User: The target is the TolA C-terminal domain-containing protein of Vibrio mediterranei, associated with cell envelope integrity, and the binder is a nanobody of 121 residues.

Target sequence, possibly just one domain: MRSIFFVALLIVSHSVSSQLESVESDVVKFGTIYTLIITNQLNVRGKYNGQNCKINLRLMDAGLNMQVKGVNIIDGFPSPHNTLCREALKVIASLEGLPKSDSAEVNSLLTNLNLTIVPE

Starting nanobody: QVQLVESGGGLVQAGGSLRLSCAASGYTDSIFRMGWFRQAPGKEREGVAAMNTGSGSTLYADSVKGRFTISRDKGKNTVYLQMDSLKPEDTATYYCAALALEDNSRIDLHWGQGTQVTVSS

Predicted complex (target, then binder):
């Protein structure tokens, strides 16, 4: 179901929507960067093979970077109370800030992200 | 569960100094960052200074670097903002903020009530 929706979005892209596609592409890029920052620190802390953690990450634009405003665990395998989810919160708590875009429009969309954390 | 009490705001002439204080109480072991934000009339709230409680590392907005200093009282959950060389553009409501790990499922930002800083020219 989600895979079909994701593919349909990619197929519907038109040249008329090139500015909107650029903004959406940049939001995905920063989401990937945030996920990599988090997973790199998680992999230093331990091994979580077979687990995943879905989080809602809320950020605010603090001028120089994006600052964490809040995080909620949405779900996790085998449980949202798994070790990976607990360690992910600790990693996020240790972050001094996250990179931001040069575009105010992109940054406004980076204020509320759902990320799926699947470390190696 | 976390309470933040600010003090030290007021009216000061340009070039002057103020020291803001923020005392955290309640469930303070869960706090991992404390800092200061400000909001001027007609502007969005912006970060001013922050300190990570574990590492002690600090972060400053470019507009206040070299003029403002965040510090903490040793052995206490109190942070300070020393504001020197104040300018009229520093006029704002200043909010203490604390990021806390709430139970095993979320991080939340807690706010103080705010204290007014007015810098006259």
């Amino acid at each position: 179901m989600r895979s079909i929706f994701f593919v349909a979005l990619l197929i519907v892209s038109h040249s008329v929507s090139s500015q909107l596609e650029s903004v959406e592409s940049d939001v995905v890029k920063f989401g990937t960067i945030y996920t990599l920052i988090i997973t790199n620190q998680l992999n230093v802390r331990g091994k979580y093979n077979g687990q995943n953690c879905k989080i809602n990450l809320r950020l605010m634009d603090a001028g120089l970077n994006m600052q964490v405003k809040g995080v909620n665990i949405i779900d996790g395998f085998p449980s949202p109370h798994n070790t990976l989810c607990r360690e992910a919160l600790k990693v996020i708590a240790s972050l001094e800030g996250l990179p931001k875009s040069d575009s105010a429009e992109v940054n406004s969309l980076l204020t509320n992200l759902n990320l799926t954390i699947v470390p190696e | 569960q976390v309470q933040l009490v600010e003090s030290g705001g007021g009216l000061v002439q340009a070039g002057g100094s103020l020291r803001l204080s923020c005392a955290a109480s309640g469930y303070t072991d869960s706090i991992f960052r404390m800092g200061w934000f400000r909001q001027a009339p007609g502007k969005e709230r912006e970060g001013v200074a922050a300190m990570n409680t574990g590492s002690g590392s600090t972060l400053y907005a470019d507009s206040v670097k070299g003029r403002f200093t965040i510090s903490r009282d040793k052995g206490k959950n109190t942070v300070y903002l020393q504001m020197d060389s104040l300018k009229p553009e520093d006029t704002a409501t200043y909010y203490c903020a604390a990021l806390a790990l709430e139970d095993n499922s979320r991080i939340d930002l807690h706010w103080g009530q705010g204290t007014q800083v007015t810098v006259s020219s």

What does the site look like?

Reply: Numbering runs sequentially along each chain, with no antibody scheme. The target offers strand residues, including Arg58, Met60 and Gln67 through Ile73, beside a helical surface bearing Leu89, Lys90, Ala93 and Ser94. Loops contribute Ala62, Gly63, His81, Leu95 and Glu96. All structures and binding effects here come from computation, not from measurement.

User: What does L99F do in the nanobody's CDR3?

Reply: The starting design has no reliable placement on the target, so Leu99 has no known partner. The replacement is computed to be unfavorable. The mutant's placement is also uncertain, leaving no contacts to explain the result, and the starting design remains the current lead.

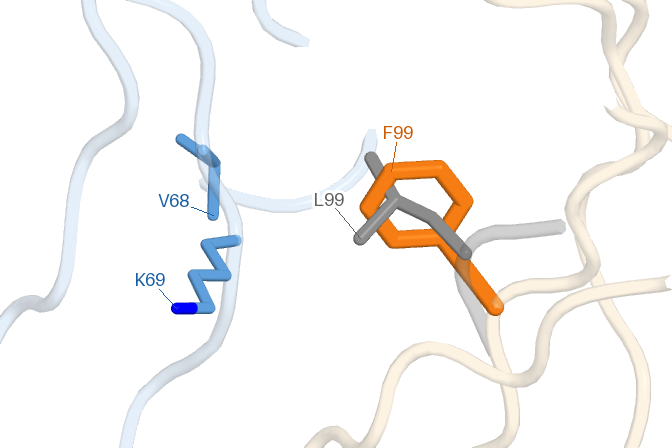
L99F is shown with target Val68 and Lys69, with the old side chain in gray, the new one in orange and target residues in blue. Only one of the repeated predictions is pictured each time, with dashes for its possible hydrogen bonds; the text follows the consensus of the predictions, so the two can differ.

User: What about R33Y/L59H/I107Y, one replacement in each CDR?

Reply: None of the three original residues has dependable contacts. Predicted affinity falls, and the mutant is set aside. Its three new rings bring no settled binding arrangement, and their individual effects cannot be separated.

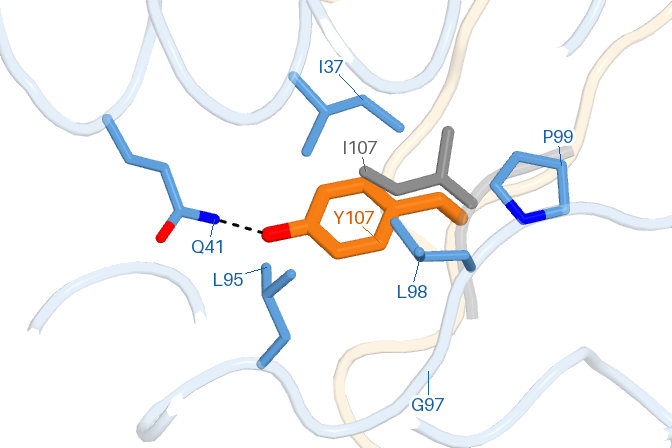
I107Y is shown with target Ile37, Gln41, Leu95, Gly97, Leu98 and Pro99, with the old binder overlaid on the new pose.

User: How does R33V/L101V/D108V fare?

Reply: Arg33 in CDR1 and Leu101 and Asp108 in CDR3 likewise have no established partners. The modelled interaction gets weaker, so the starting design stays. The valines remove two charges and shorten a hydrophobic side chain, but with the docking still unclear, the cause is unknown.

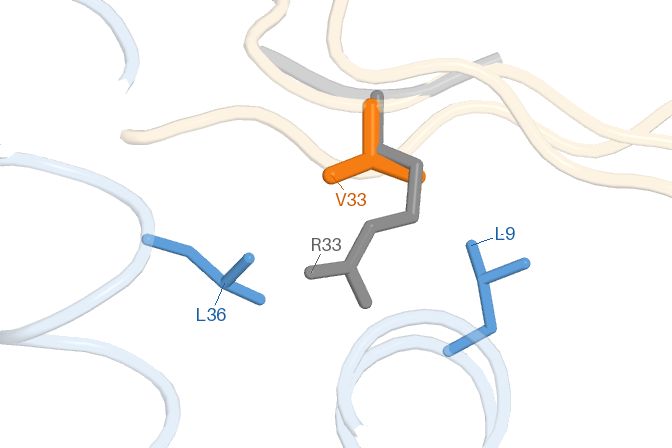
R33V is shown with target Leu9 and Leu36, with the old binder overlaid on the new pose.

User: And L101Y by itself?

Reply: Leu101 in CDR3 has no contact that can be trusted. With tyrosine there, predicted affinity rises sharply, and this mutant becomes the current lead. The nanobody now takes up a well-defined position, with Tyr101 resting against target Ala93. Alanine's small side chain leaves room on a helix for a broad ring, which may give the loop an anchor that leucine does not provide.

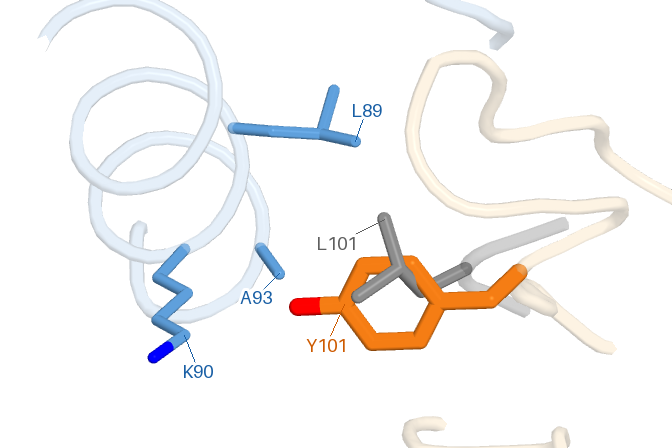
L101Y is shown with target Leu89, Lys90 and Ala93.

User: What happens with N52I in CDR2?

Reply: Asn52 only grazes target Glu96. The replacement is computed to be favorable and joins Tyr101 in the current lead. Ile52 lies against Glu96, plausibly using the nonpolar stem of that side chain.

Binder Phe32 also gains contact with target Lys90, and binder Leu99 with target Ala93. Binder Arg33 moves its hydrogen bond from the backbone of target Leu95 to that of Val68, while a backbone bond between binder Gly47 and target Ala62 disappears. The benefit may therefore come partly from a resettling of the interface.

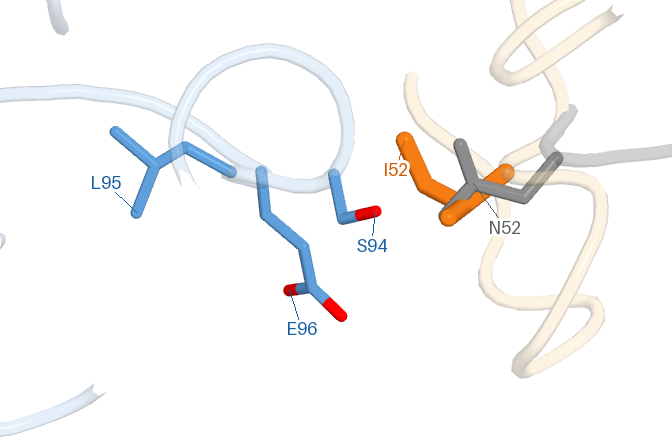
N52I is shown with target Ser94, Leu95 and Glu96.

User: What does swapping isomers with I107L do?

Reply: Ile107 in CDR3 forms a backbone hydrogen bond with target Val71, and nestles among Val71, Leu89 and Ala93, where strand meets helix. The modelled interaction gets much weaker, so isoleucine stays.

Leu107 keeps all those contacts, and binder Tyr101 even gains one with target Leu89, so the contacts do not explain the loss. Isoleucine branches next to the backbone and favors an extended strand, which may suit a segment pairing with the target's own strand.

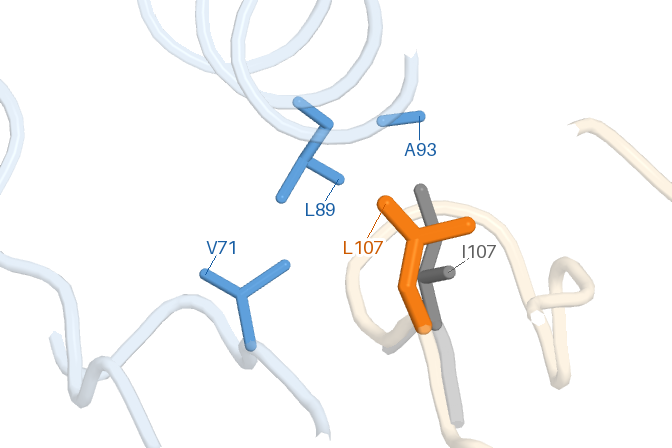
I107L is shown with target Val71, Leu89 and Ala93.

User: How about S105E in the same loop?

Reply: Ser105 sits against target Ile73 and shares a backbone hydrogen bond with it. Predicted affinity falls steeply, and the current lead is unchanged.

Glu105 retains both interactions and adds a hydrogen bond to target His81, while binder Tyr101 reaches target Leu89. However, binder Phe32 leaves target Lys90, and binder Arg33 switches from the Val68 backbone back to Leu95. Perhaps accommodating a longer, charged side chain beside hydrophobic Ile73 costs more than the new bond returns.

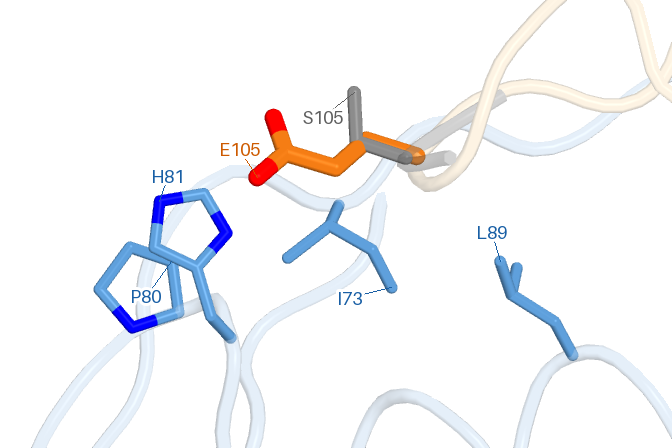
S105E is shown with target Ile73, Pro80, His81 and Leu89.

User: What is the effect of F32L/R33K/N104T?

Reply: In CDR1, Phe32 touches target Lys90 and Ala93, and Arg33 hydrogen-bonds to the backbone of target Val68. Asn104 in CDR3 just brushes target Leu89. Predicted affinity rises, and all three replacements enter the current lead.

Leu32 keeps only the Ala93 contact, Lys33 bonds to the Leu95 backbone, and Thr104 lightly touches Ile73, His81 and Leu89. Framework Phe37 now meets target Gln67, and binder Ile52 shifts from target Glu96 to Ser94. Binder Ser57 loses a hydrogen bond to Glu96, and binder Ile107 loses contact with Ala93. The smaller CDR1 side chains may let the nanobody sit more comfortably, but no single replacement can take the credit.

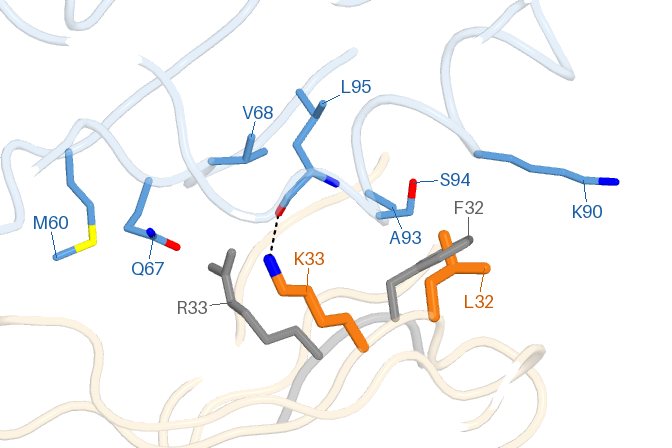
R33K and F32L are shown with target Met60, Gln67, Val68, Lys90, Ala93, Ser94 and Leu95.

User: What follows from K33S?

Reply: Binder Lys33 donates a hydrogen bond to the backbone of target Leu95. The replacement is computed to be unfavorable, and lysine is kept. Ser33 loses that bond and makes only glancing contact with target Ala93. Serine is probably too short to reach the carbonyls near the end of the helix, which suit a long, positively charged donor.

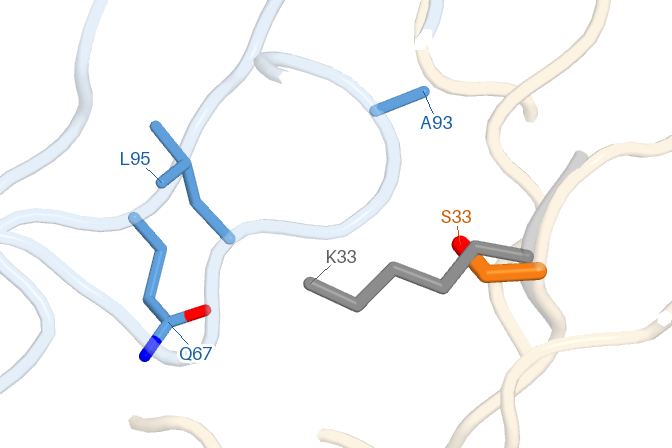
K33S is shown with target Gln67, Ala93 and Leu95.

User: And the pair M34I/L99I?

Reply: Met34 in CDR1 has no lasting contact with the target, while Leu99 in CDR3 lies against target Val68 and Ala93. The modelled interaction gets stronger, making this mutant the current lead.

Ile34 still has no steady partner, and Ile99 touches the same two residues. Elsewhere, binder Lys33 adds a hydrogen bond to the backbone of target Ala93, and framework Glu44 settles against target Ala62 and Gly63. The isoleucines may adjust how the loops are supported, although their separate contributions are unknown.

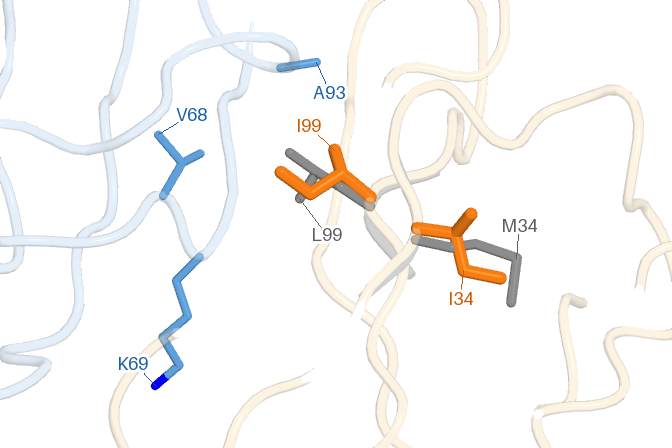
L99I and M34I are shown with target Val68, Lys69 and Ala93.

User: What does I99V/S105E/L109N do to CDR3?

Reply: Ile99 contacts target Val68 and Ala93. Ser105 and Leu109 lie against target Ile73 and Lys69 respectively, each with a backbone hydrogen bond to its partner. Predicted affinity falls a long way, and none of these replacements is kept.

The mutant no longer has a dependable placement. Glu105 is a suspect, given its effect alone, but trimming residue 99 and making residue 109 polar could also remove useful hydrophobic contact.

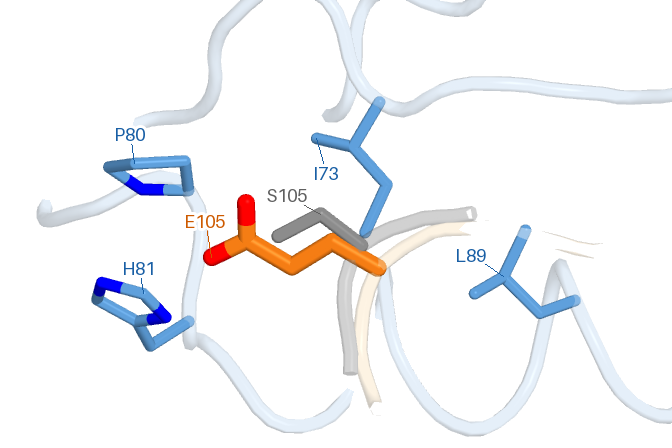
S105E is shown with target Ile73, Pro80, His81 and Leu89.

User: How does L32D in CDR1 turn out?

Reply: Binder Leu32 rests on target Ala93. The replacement is computed to be strongly unfavorable, so leucine remains. Asp32 still touches Ala93, but binder Lys33 loses its bond to that residue's backbone and gains one to target Gln67. Framework Glu44 also leaves target Ala62 and Gly63. A carboxylate pressed against alanine probably gives up water without compensation, a cost that neither phenylalanine nor leucine would pay.

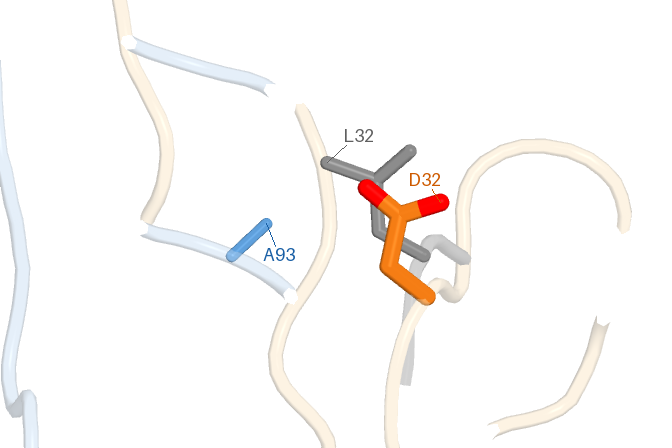
L32D is shown with target Ala93.

User: What about L59F in CDR2?

Reply: Binder Leu59 leans on target Glu96. Predicted affinity is essentially unchanged, and the current lead keeps leucine. Phe59 makes the same contact, suggesting that this spot has room for a ring but offers it little extra.

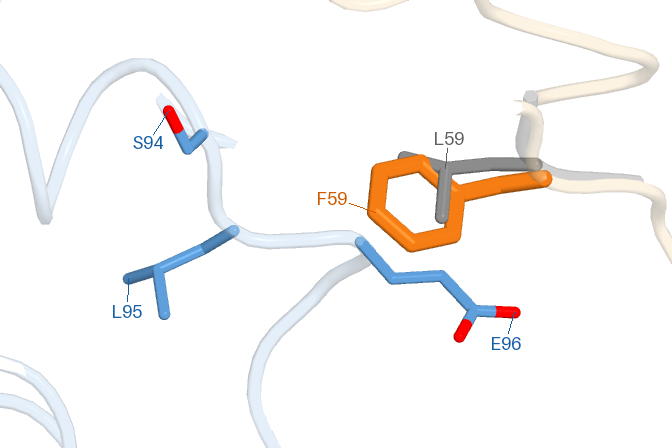
L59F is shown with target Ser94, Leu95 and Glu96.

User: What does reversing a charge with R106D do?

Reply: Arg106 in CDR3 lies along target Asn72, close to the similarly charged target Arg58. The modelled interaction gets weaker, and arginine stays.

Asp106 keeps the Asn72 contact and forms a salt bridge with Arg58, so the contacts alone do not account for the result. Possibly the bridge repays little of the cost of shedding water, or aspartate, a poor strand former, unsettles the neighboring backbone pairing.

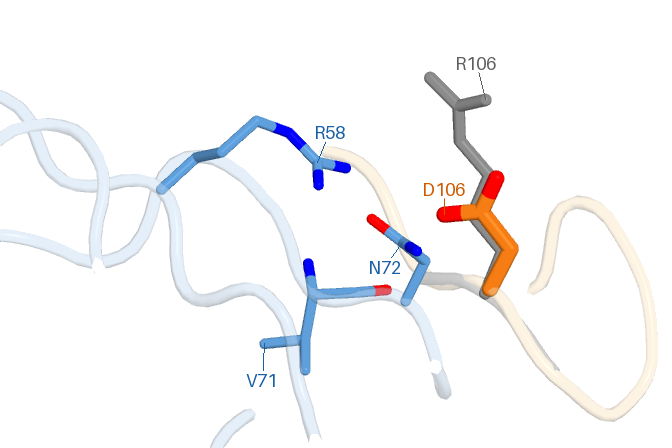
R106D is shown with target Arg58, Val71 and Asn72.

User: And T104P?

Reply: In the current lead, Thr104 of CDR3 only skims target His81 and Leu89. The replacement is computed to be about neutral and is not carried forward. Pro104 has just a faint contact with Leu89, so this position seems peripheral and able to accept a constrained backbone.

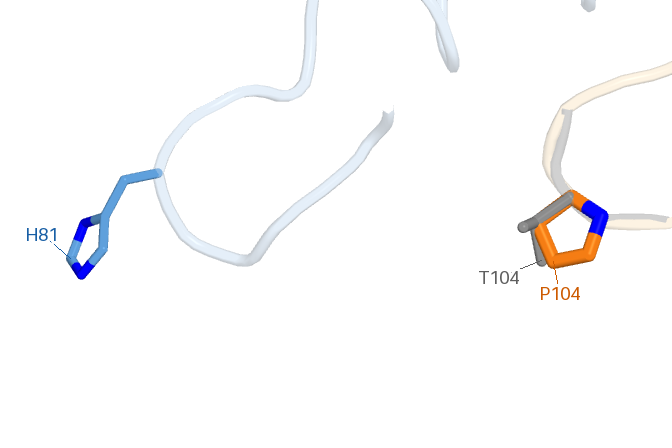
T104P is shown with target His81.

User: Which design comes out best overall?

Reply: The one carrying F32L/R33K/M34I/N52I/L99I/L101Y/N104T. Its predicted affinity is far higher than that of the starting design, and its interface is modelled with confidence.

Its sequence: QVQLVESGGGLVQAGGSLRLSCAASGYTDSILKIGWFRQAPGKEREGVAAMITGSGSTLYADSVKGRFTISRDKGKNTVYLQMDSLKPEDTATYYCAAIAYEDTSRIDLHWGQGTQVTVSS

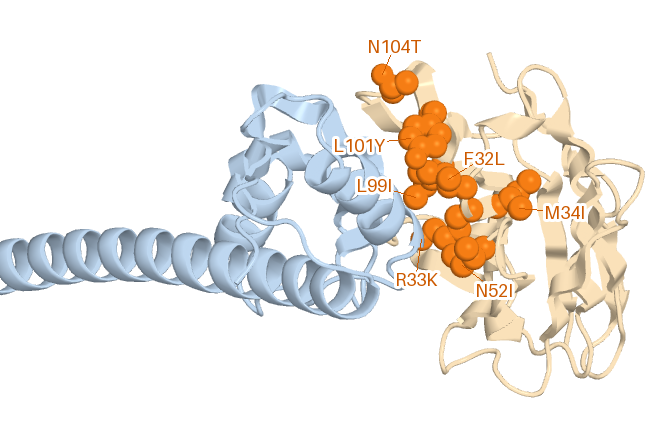
The whole final complex is shown with the target in pale blue, the binder in pale orange and the side chains that differ from the start as orange spheres.

User: So what does this target want from a binder?

Reply: The predictions favor a CDR3 that runs alongside the target strand, with binder Ser105, Ile107 and Leu109 making backbone hydrogen bonds to target Ile73, Val71 and Lys69. They prefer small serine at 105 and specifically isoleucine at 107. Binder Asp108 forms a salt bridge with target Arg58.

Over the helix, they favor tyrosine at binder position 101, which ends up against target Leu89, and hydrophobic residues at 32 and 99 covering target Ala93. Position 33 suits a long donor such as lysine, reaching the backbone of target Ala93 and Leu95, and position 52 suits isoleucine, beside target Ser94. The framework extends the interface, with Phe37 on target Gln67, Arg45 and Trp111 on target Met60, and Glu44 on target Ala62 and Gly63. Binder positions 59 and 104 appear more forgiving.

The predictions argue against acidic replacements at binder positions 32, 105 and 106, serine at 33 and leucine at 107. On this surface, an added hydrogen bond or salt bridge can still accompany lower predicted affinity, and side-chain shape seems to matter even when the contacts look the same.